User: The target is a DUF3836 domain-containing protein from Bacteroidota.

Target sequence: MRVSIIIALLSIIYVQTASAQKVYSTDRQYQADVKVFVVDHEYQADLIVYKTDKDYRAKKSENKGIWFFTTKEYQADKKVFFVDHEYQADLKVYFTDKEYRAGWKKNDKKPLMY

Starting minibinder: DEEEISALYKFALGDPDHRGAKKLVEKYKKKGKEEEYKELQKQFIAALEKGDNKKARELAREMVKLAQ

Predicted starting complex, target first:
């Protein structure tokens, strides 16, 4: 395979998609905007989430399931509290390691993350 | 305890130096379970990063049980 073909393929991989929302995980339920239950399978989720560690991706917030977790509450667009039971949650989330899978499954719940 | 579950996710997802996380570590130290906690936490973080959400929740429940 020629070097120029490899460079072209790498350039395609660098195409940016959605900007991340800044999310703070609170350990106090009364501080949370949204209670979240982490589901076992994608088909159970309201929202498929890809976690990015890159803060530069969170410069412009988009509600598309790309999350950057902040270390400080005041930095966040939304505060979440993780619950242990589905019946306690406002939002069911599945964390994916594949960014292209991130997105809303239940559009009627999308306003929870505005 | 729901606050303990949420603290485990908080620590794993991006705030390892939070004072609540340090209090949790100290609790495990007092029970002589620090090494077991650290191993479970490593597995919990790896499960979340891999998208193995079932295993992550099972590990979080095990970590809470360990502190009891």
């Amino acid at each position: 395979m020629r070097v120029s073909i490899i460079i072209a393929l790498l350039s395609i991989i660098y195409v940016q998609t959605a900007s991340a929302q800044k999310v703070y995980s609170t350990d106090r339920q009364y501080q949370a905007d949204v209670k979240v239950f982490v589901v076992d399978h994608e088909y159970q989720a309201d929202l498929i989430v890809y976690k990015t560690d890159k803060d530069y991706r969170a410069k412009k917030s988009e509600n598309k399931g790309i999350w950057f977790f902040t270390t400080k509450e005041y930095q966040a667009d939304k505060k979440v509290f993780f619950v242990d039971h589905e019946y306690q949650a406002d939002l069911k989330v599945y964390f994916t390691d594949k960014e292209y899978r991130a997105g809303w499954k239940k559009n009627d719940k999308k306003p929870l993350m505005y | 305890d729901e606050e303990e579950i949420s603290a485990l996710y908080k620590f794993a997802l991006g705030d390892p130096d939070h004072r609540g996380a340090k209090k949790l570590v100290e609790k495990y130290k007092k029970k002589g379970k620090e090494e077991e906690y650290k191993e479970l936490q490593k597995q919990f973080i790896a499960a979340l990063e891999k998208g193995d959400n079932k295993k992550a929740r099972e590990l979080a429940r095990e970590m809470v049980k360990l502190a009891q």

Advisor: All structures and outcomes here are computed predictions, and none has been measured in a lab.

User: What is the expected effect on binding of Leu13Ile in the binder?

Advisor: Binding is likely impaired relative to the starting design. Leu13, in the binder's first helix, rests against the target's Lys51, Phe69, Phe82 and Phe95. Isoleucine keeps the others but loses Phe95. It branches closer to the backbone, which probably makes it a poorer fit for this aromatic cluster.

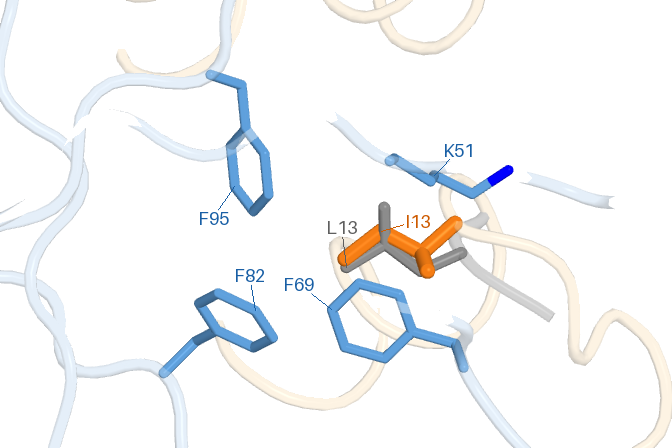
Leu13Ile, with the old side chain in gray, the new one in orange, and the target's Lys51, Phe69, Phe82 and Phe95 in blue. Throughout, dashed lines are the polar contacts of just the one model drawn; only those that persist from model to model count as bonds in the text.

User: Is Asn53Tyr favourable or unfavourable for binding?

Advisor: It is predicted to be strongly unfavourable. Asn53, in the binder's fourth helix, nestles against the target's Val38, Tyr94 and Phe95 and hydrogen-bonds to the backbone of Phe95. With tyrosine, no reliable bound arrangement emerges. The ring may be too large for the space asparagine fills.

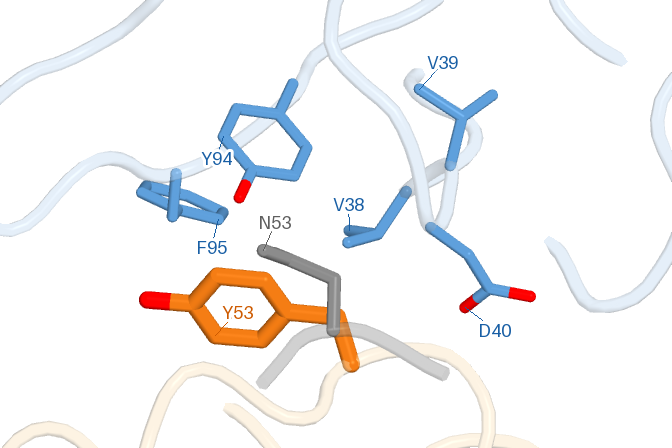
Asn53Tyr beside the target's Val38, Tyr94 and Phe95.

User: Does Asn53Glu make this a weaker binder?

Advisor: Yes, a much weaker one in the prediction. The complex becomes too uncertain to read contacts from. Glutamate is longer than asparagine, negatively charged and unable to donate a hydrogen bond, any of which could be costly against the target's strands.

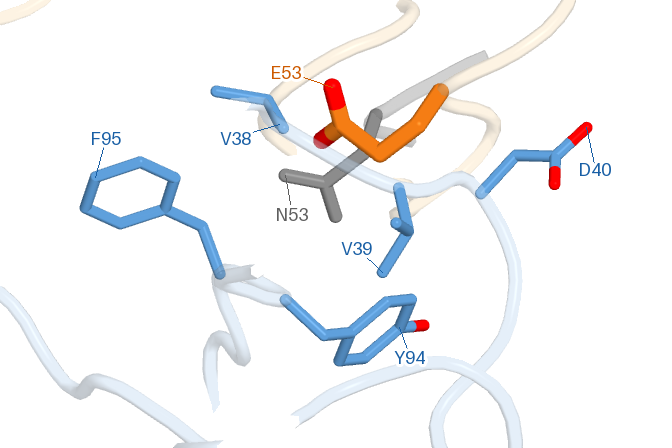
Asn53Glu with the target's Val38, Asp40, Tyr94 and Phe95.

User: How does Asn53Asp affect the thermodynamic favourability of binding?

Advisor: It is expected to fall sharply, and again the binder has no dependable placement. Aspartate is almost the same size and shape as asparagine, so bulk cannot be the whole story here. The neutral amide itself appears to matter.

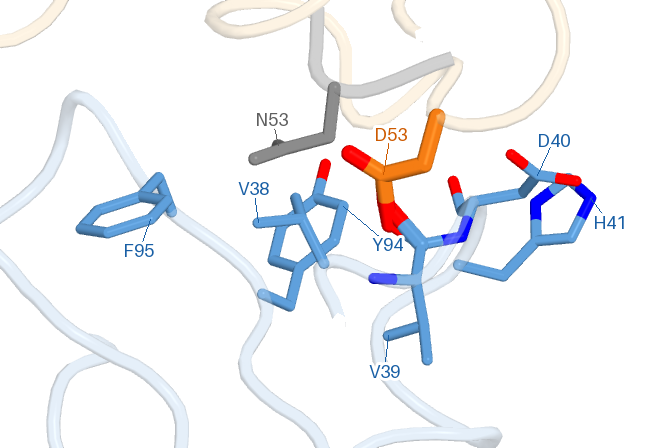
Asn53Asp among the target's Val38, Asp40, Tyr94 and Phe95.

User: What outcome is expected for Arg57Phe?

Advisor: Binding is likely to be severely impaired. Arg57, a turn further along the fourth helix, lies against the target's Phe37, hydrogen-bonds to the backbone of Val38 and forms a salt bridge with Asp40. A phenyl ring can supply neither polar interaction, which may be why this variant has no convincing docked structure.

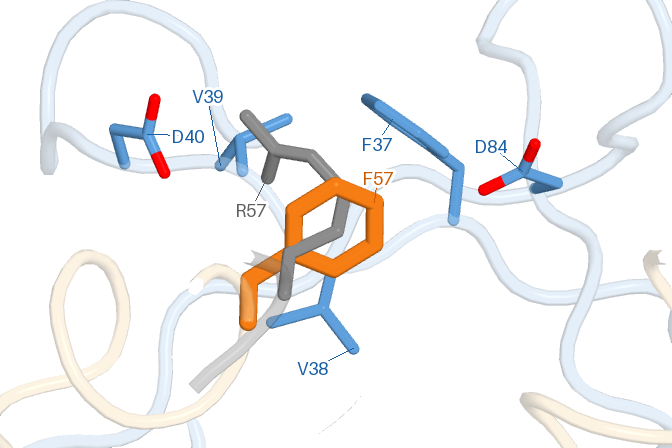
Arg57Phe near the target's Phe37, Val38 and Asp40.

User: Does Leu48Ile favour or disfavour binding?

Advisor: The prediction is unfavourable. Leu48, in the binder's third helix, only grazes the target's Phe95, and isoleucine does the same. Elsewhere, the binder's Glu3 loses its salt bridge with the target's Arg28. The local contacts don't explain the decline, though branching near the backbone could unsettle the helix.

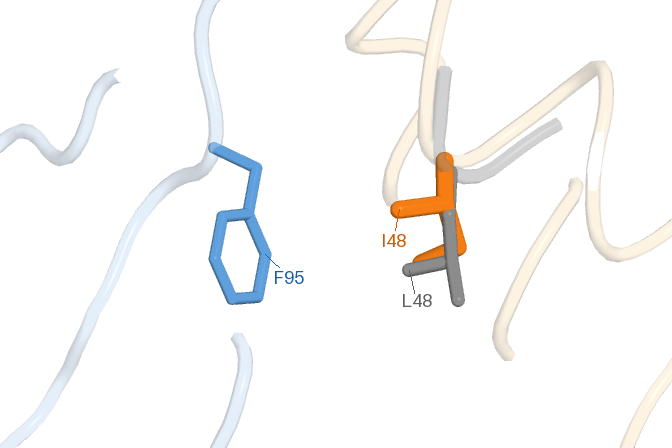
Leu48Ile and the target's Phe95.

User: Would Leu13Val weaken binding?

Advisor: Yes, it is modelled as weaker. Valine still meets the target's Lys51 and Phe69, but gives up both Phe82 and Phe95. Together with the isoleucine variant, this suggests that the position needs leucine's reach.

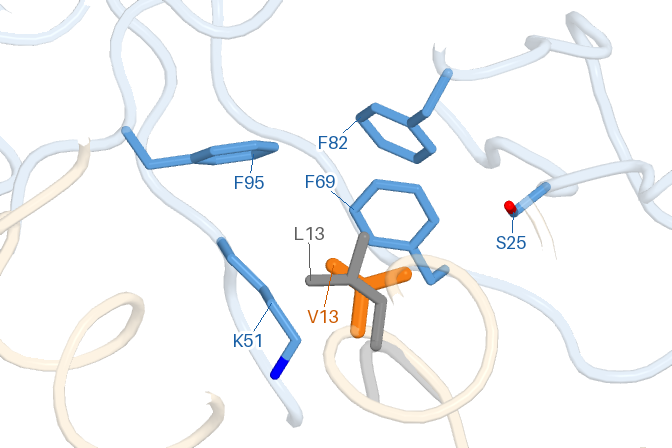
Leu13Val facing the target's Lys51, Phe69, Phe82 and Phe95.

User: What happens to the favourability of binding with Arg57Tyr?

Advisor: The computed favourability drops steeply, and the binder cannot be placed with any certainty. Tyrosine offers a hydroxyl, but has no positive charge for the target's Asp40. As with phenylalanine, a rigid ring seems a poor replacement for arginine's long, flexible, charged side chain.

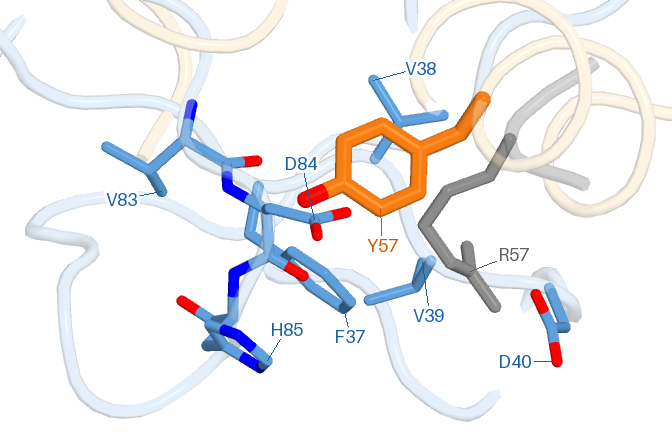
Arg57Tyr, overlaid on the earlier design's pose, with the target's Phe37, Val38 and Asp40.

User: How is Leu48Val expected to compare with the best design so far?

Advisor: It likely binds less well than that design, which is still the starting one. Leucine's faint touch on the target's Phe95 disappears, and valine makes no consistent contact with the target. Isoleucine kept that touch and also did worse, so the shared cause may lie in how these branched residues sit within the binder.

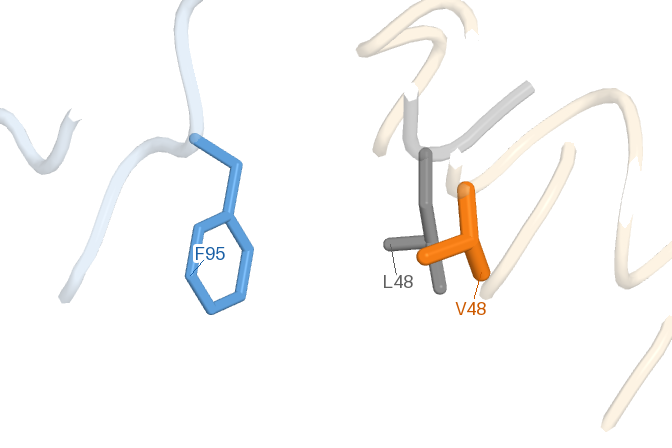
Leu48Val with the target's Phe95.

User: Is Asn53Leu favourable or unfavourable?

Advisor: It looks highly unfavourable in the prediction, with no trustworthy complex. Leucine is close to asparagine in outline and carries no charge, but its side chain cannot hydrogen-bond to the backbone of the target's Phe95. Hydrophobic packing alone apparently falls short here, despite the aromatic neighbours.

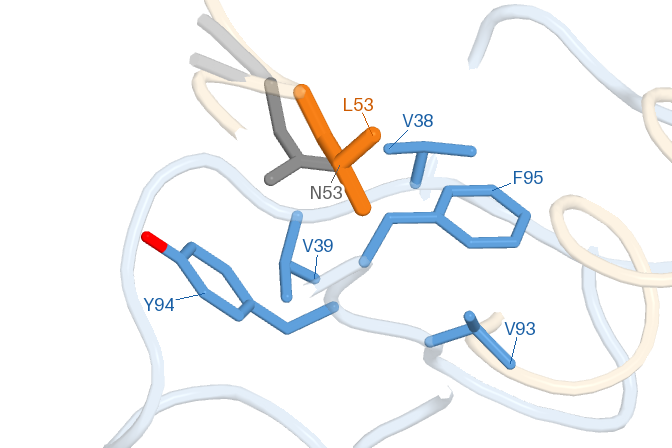
Asn53Leu, superimposed on the earlier design's pose, beside the target's Val38, Tyr94 and Phe95.

User: Does Glu49Lys make the binder weaker?

Advisor: Not weaker; it is predicted to be stronger, and becomes the best design so far. Position 49, in the third helix, only brushes the target's Asp97 with either residue, so no new contact explains the gain. Replacing a negative charge near that aspartate may ease repulsion at a distance.

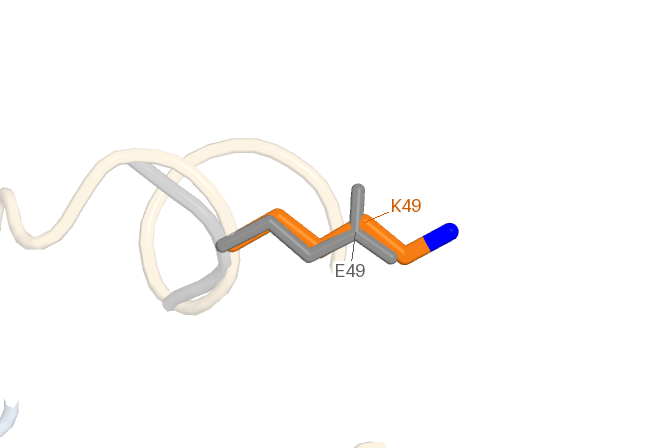
Glu49Lys, with no target residue close enough to be drawn.

User: With Lys49 carried forward, how does Ala7Gln affect the favourability of binding?

Advisor: It is expected to go down, so alanine stays. Ala7, in the first helix, makes only glancing contact with the target's Asp27, whereas glutamine presses against it. The added contact brings no benefit, perhaps because the longer side chain crowds that loop or loses freedom without gaining a hydrogen bond.

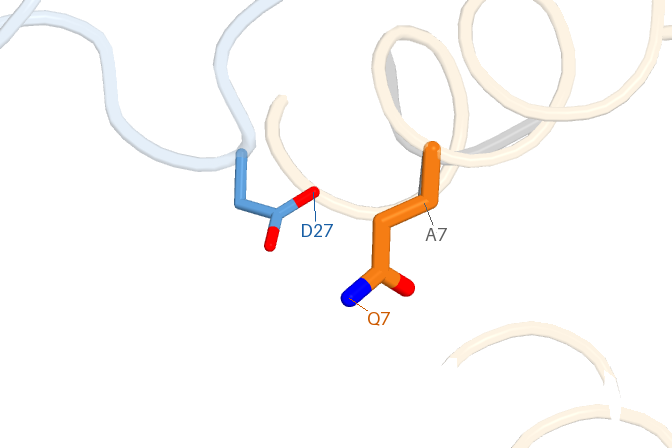
Ala7Gln next to the target's Asp27.

User: What is the expected outcome of Glu2Asn?

Advisor: Binding is likely improved, and this variant takes over as the best design so far. Glu2, at the start of the first helix, lies on the target's Phe81 and hydrogen-bonds to Gln88. Asparagine keeps both interactions, and adds packing against Val83 and a hydrogen bond to the backbone of Asp84. A short, neutral amide plausibly suits this acidic loop better than another carboxylate. The gain comes even though the binder's Lys10 stops packing against the target's Asp27.

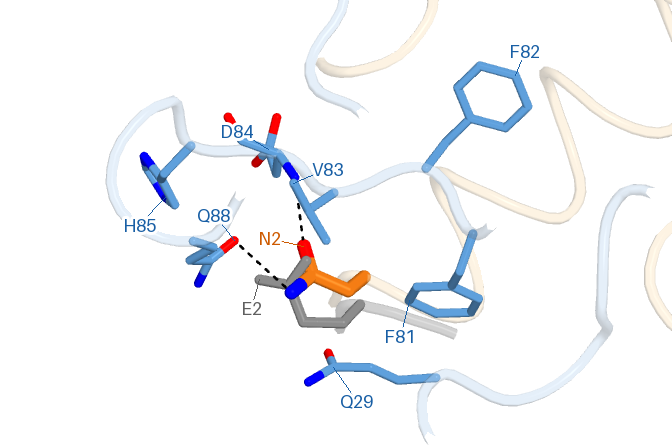
Glu2Asn with the target's Phe81, Val83, Asp84 and Gln88.

User: On the design with Asn2 and Lys49, is Leu13Tyr favourable or unfavourable?

Advisor: It is predicted to be very unfavourable. Tyrosine still touches the target's Lys51, Phe69 and Phe95, but loses Phe82, and the hydrogen bond from this position's backbone to Lys51 goes too. The binder's Gly51 also loses its backbone hydrogen bond to the target's Tyr94. The larger ring probably fits badly enough to shift neighbouring parts of the interface.

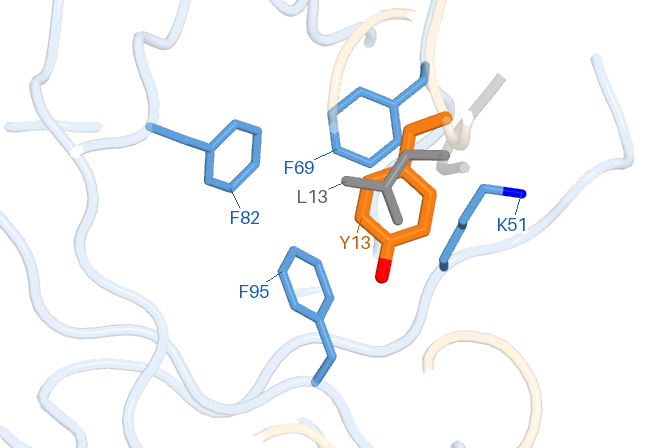
Leu13Tyr against the target's Lys51, Phe69, Phe82 and Phe95.

User: Is the binder any weaker with Tyr9Leu?

Advisor: Yes, far weaker according to the prediction. Tyr9, a turn before Leu13, lies across the target's Val38 and Phe82. With leucine, the way the binder docks is left in doubt. A smaller aliphatic side chain presumably cannot cover this patch as the broad, flat ring does.

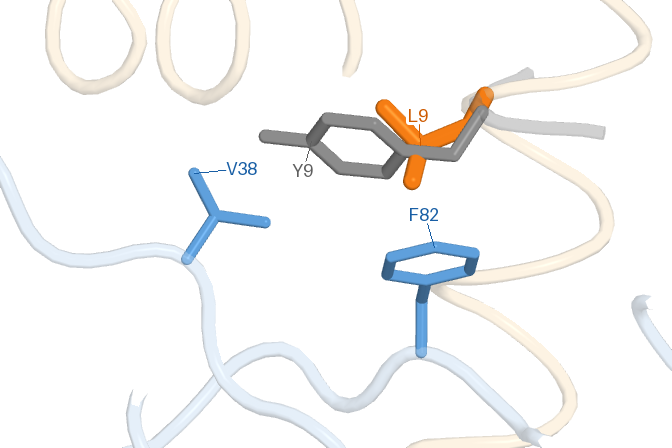
Tyr9Leu, laid over the earlier design's pose, with the target's Val38 and Phe82.

User: How does Lys49His change the favourability of binding?

Advisor: It is predicted to be essentially unaffected, so Lys49 stays. Histidine, like lysine, just skims the target's Asp97. The binder's Asp15 picks up contact with the target's Thr71, without evident benefit. Since histidine is mostly neutral, the earlier gain here may owe more to removing glutamate than to adding a positive charge.

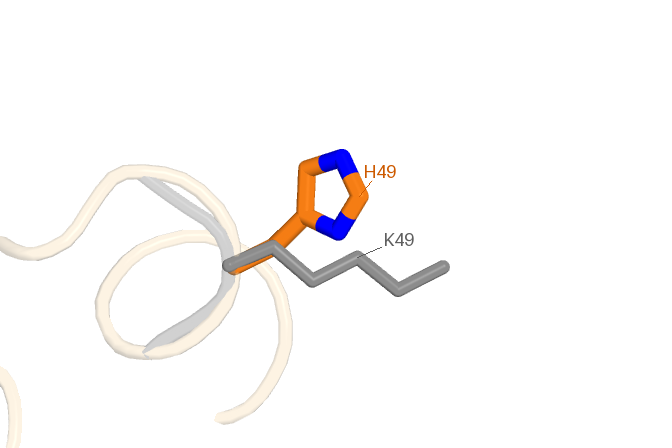
Lys49His, with no target residue near enough to appear.

User: What binding outcome is expected from Lys10Met?

Advisor: Binding is likely improved, making this the best design so far. Lys10, in the first helix, hydrogen-bonds to the target's Tyr24 and the backbone of Ser25, rests on Ser25 and forms a salt bridge with Asp27. Methionine gives up the polar interactions and lies along Ser25, Thr26 and Asp27. In the binder's adjoining loop, His18 now hydrogen-bonds to Tyr24 and Asp15 contacts Thr71. Close packing and these loop contacts seem to outweigh the salt bridge, perhaps because a charged group pays a price for shedding its water.

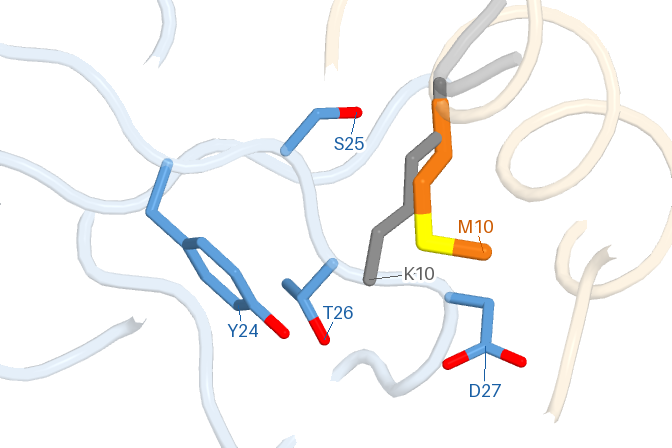
Lys10Met alongside the target's Tyr24, Ser25, Thr26 and Asp27.

User: With Asn2, Met10 and Lys49 in place, is Asn53Asp favourable or unfavourable?

Advisor: The prediction is again strongly unfavourable. This time the contacts can be read: aspartate keeps the packing with the target's Val38, Tyr94 and Phe95 and a hydrogen bond to the Phe95 backbone, while the binder's Met10 loses contact with Thr26. Such small changes hardly explain so large a drop. The cost may come from enclosing a negative charge among nonpolar groups, not far from the target's Asp40.

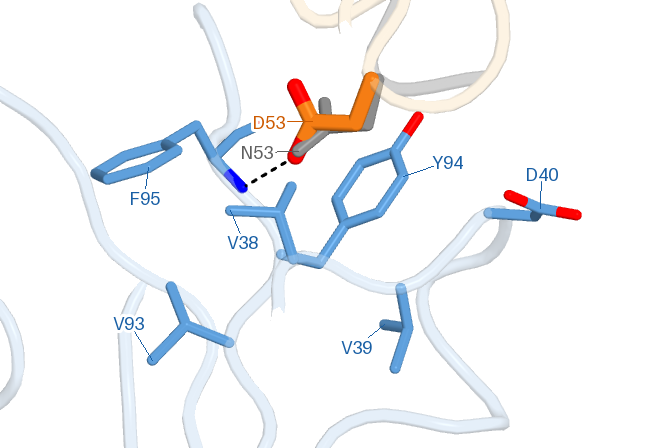
Asn53Asp with the target's Val38, Asp40, Tyr94 and Phe95.

User: Does Leu13Ile weaken that same best design?

Advisor: Yes, it is expected to be much weaker. Isoleucine again keeps the target's Lys51, Phe69 and Phe82 and loses Phe95. Its backbone gains a hydrogen bond to Lys51, while the binder's His18 loses the one to Tyr24. Leucine's shape appears to matter in this design as well.

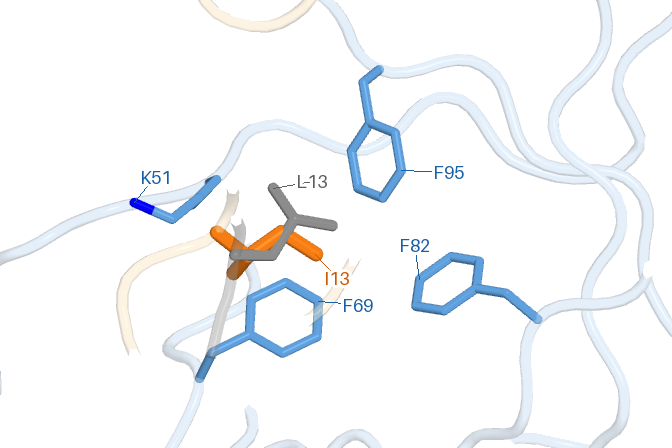
Leu13Ile beside the target's Lys51, Phe69, Phe82 and Phe95.

User: Which design comes out best overall?

Advisor: The one carrying Glu2Asn/Lys10Met/Glu49Lys. It is predicted to bind far better than the starting design, and its interface is modelled with confidence.

Final sequence: DNEEISALYMFALGDPDHRGAKKLVEKYKKKGKEEEYKELQKQFIAALKKGDNKKARELAREMVKLAQ

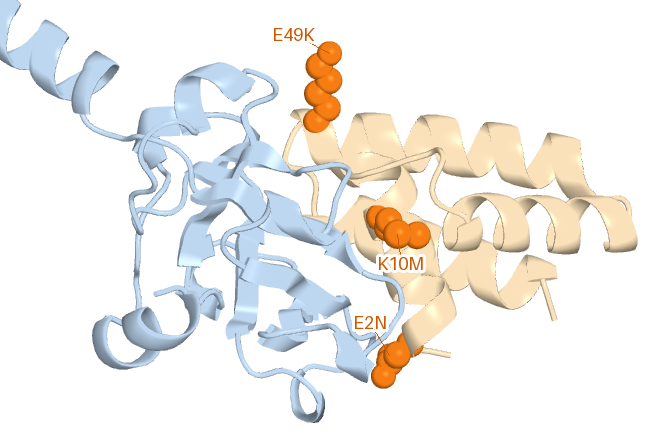
The whole final complex, with the target in pale blue, the binder in pale orange and the side chains that differ from the start as orange spheres.

User: What does this target want from a binder?

Advisor: The predictions favour a binder whose first and fourth helices carry the interface. In the first, they favour an aromatic ring at position 9 over the target's Val38 and Phe82, and leucine at 13 among Phe69, Phe82 and Phe95. In the fourth, they favour asparagine's small, neutral amide at 53, by the Phe95 backbone, and arginine at 57, reaching the Val38 backbone and Asp40. The binder's Ser6 and Arg61 also make polar contacts, with the target's Thr26 and Phe82 backbones and with Asp84 respectively, but no variant tests them.

Around that core, the predictions prefer a neutral amide at binder position 2, methionine at 10, and lysine or histidine at 49, with alanine kept at 7 and leucine at 48. They argue against glutamate at 2 and 49, near the target's aspartates, and against isoleucine or valine at 13 and 48. The largest predicted losses come from leucine at 9, tyrosine or, in the improved design, isoleucine at 13, aromatic rings at 57, and acidic, aromatic or purely hydrophobic replacements at 53.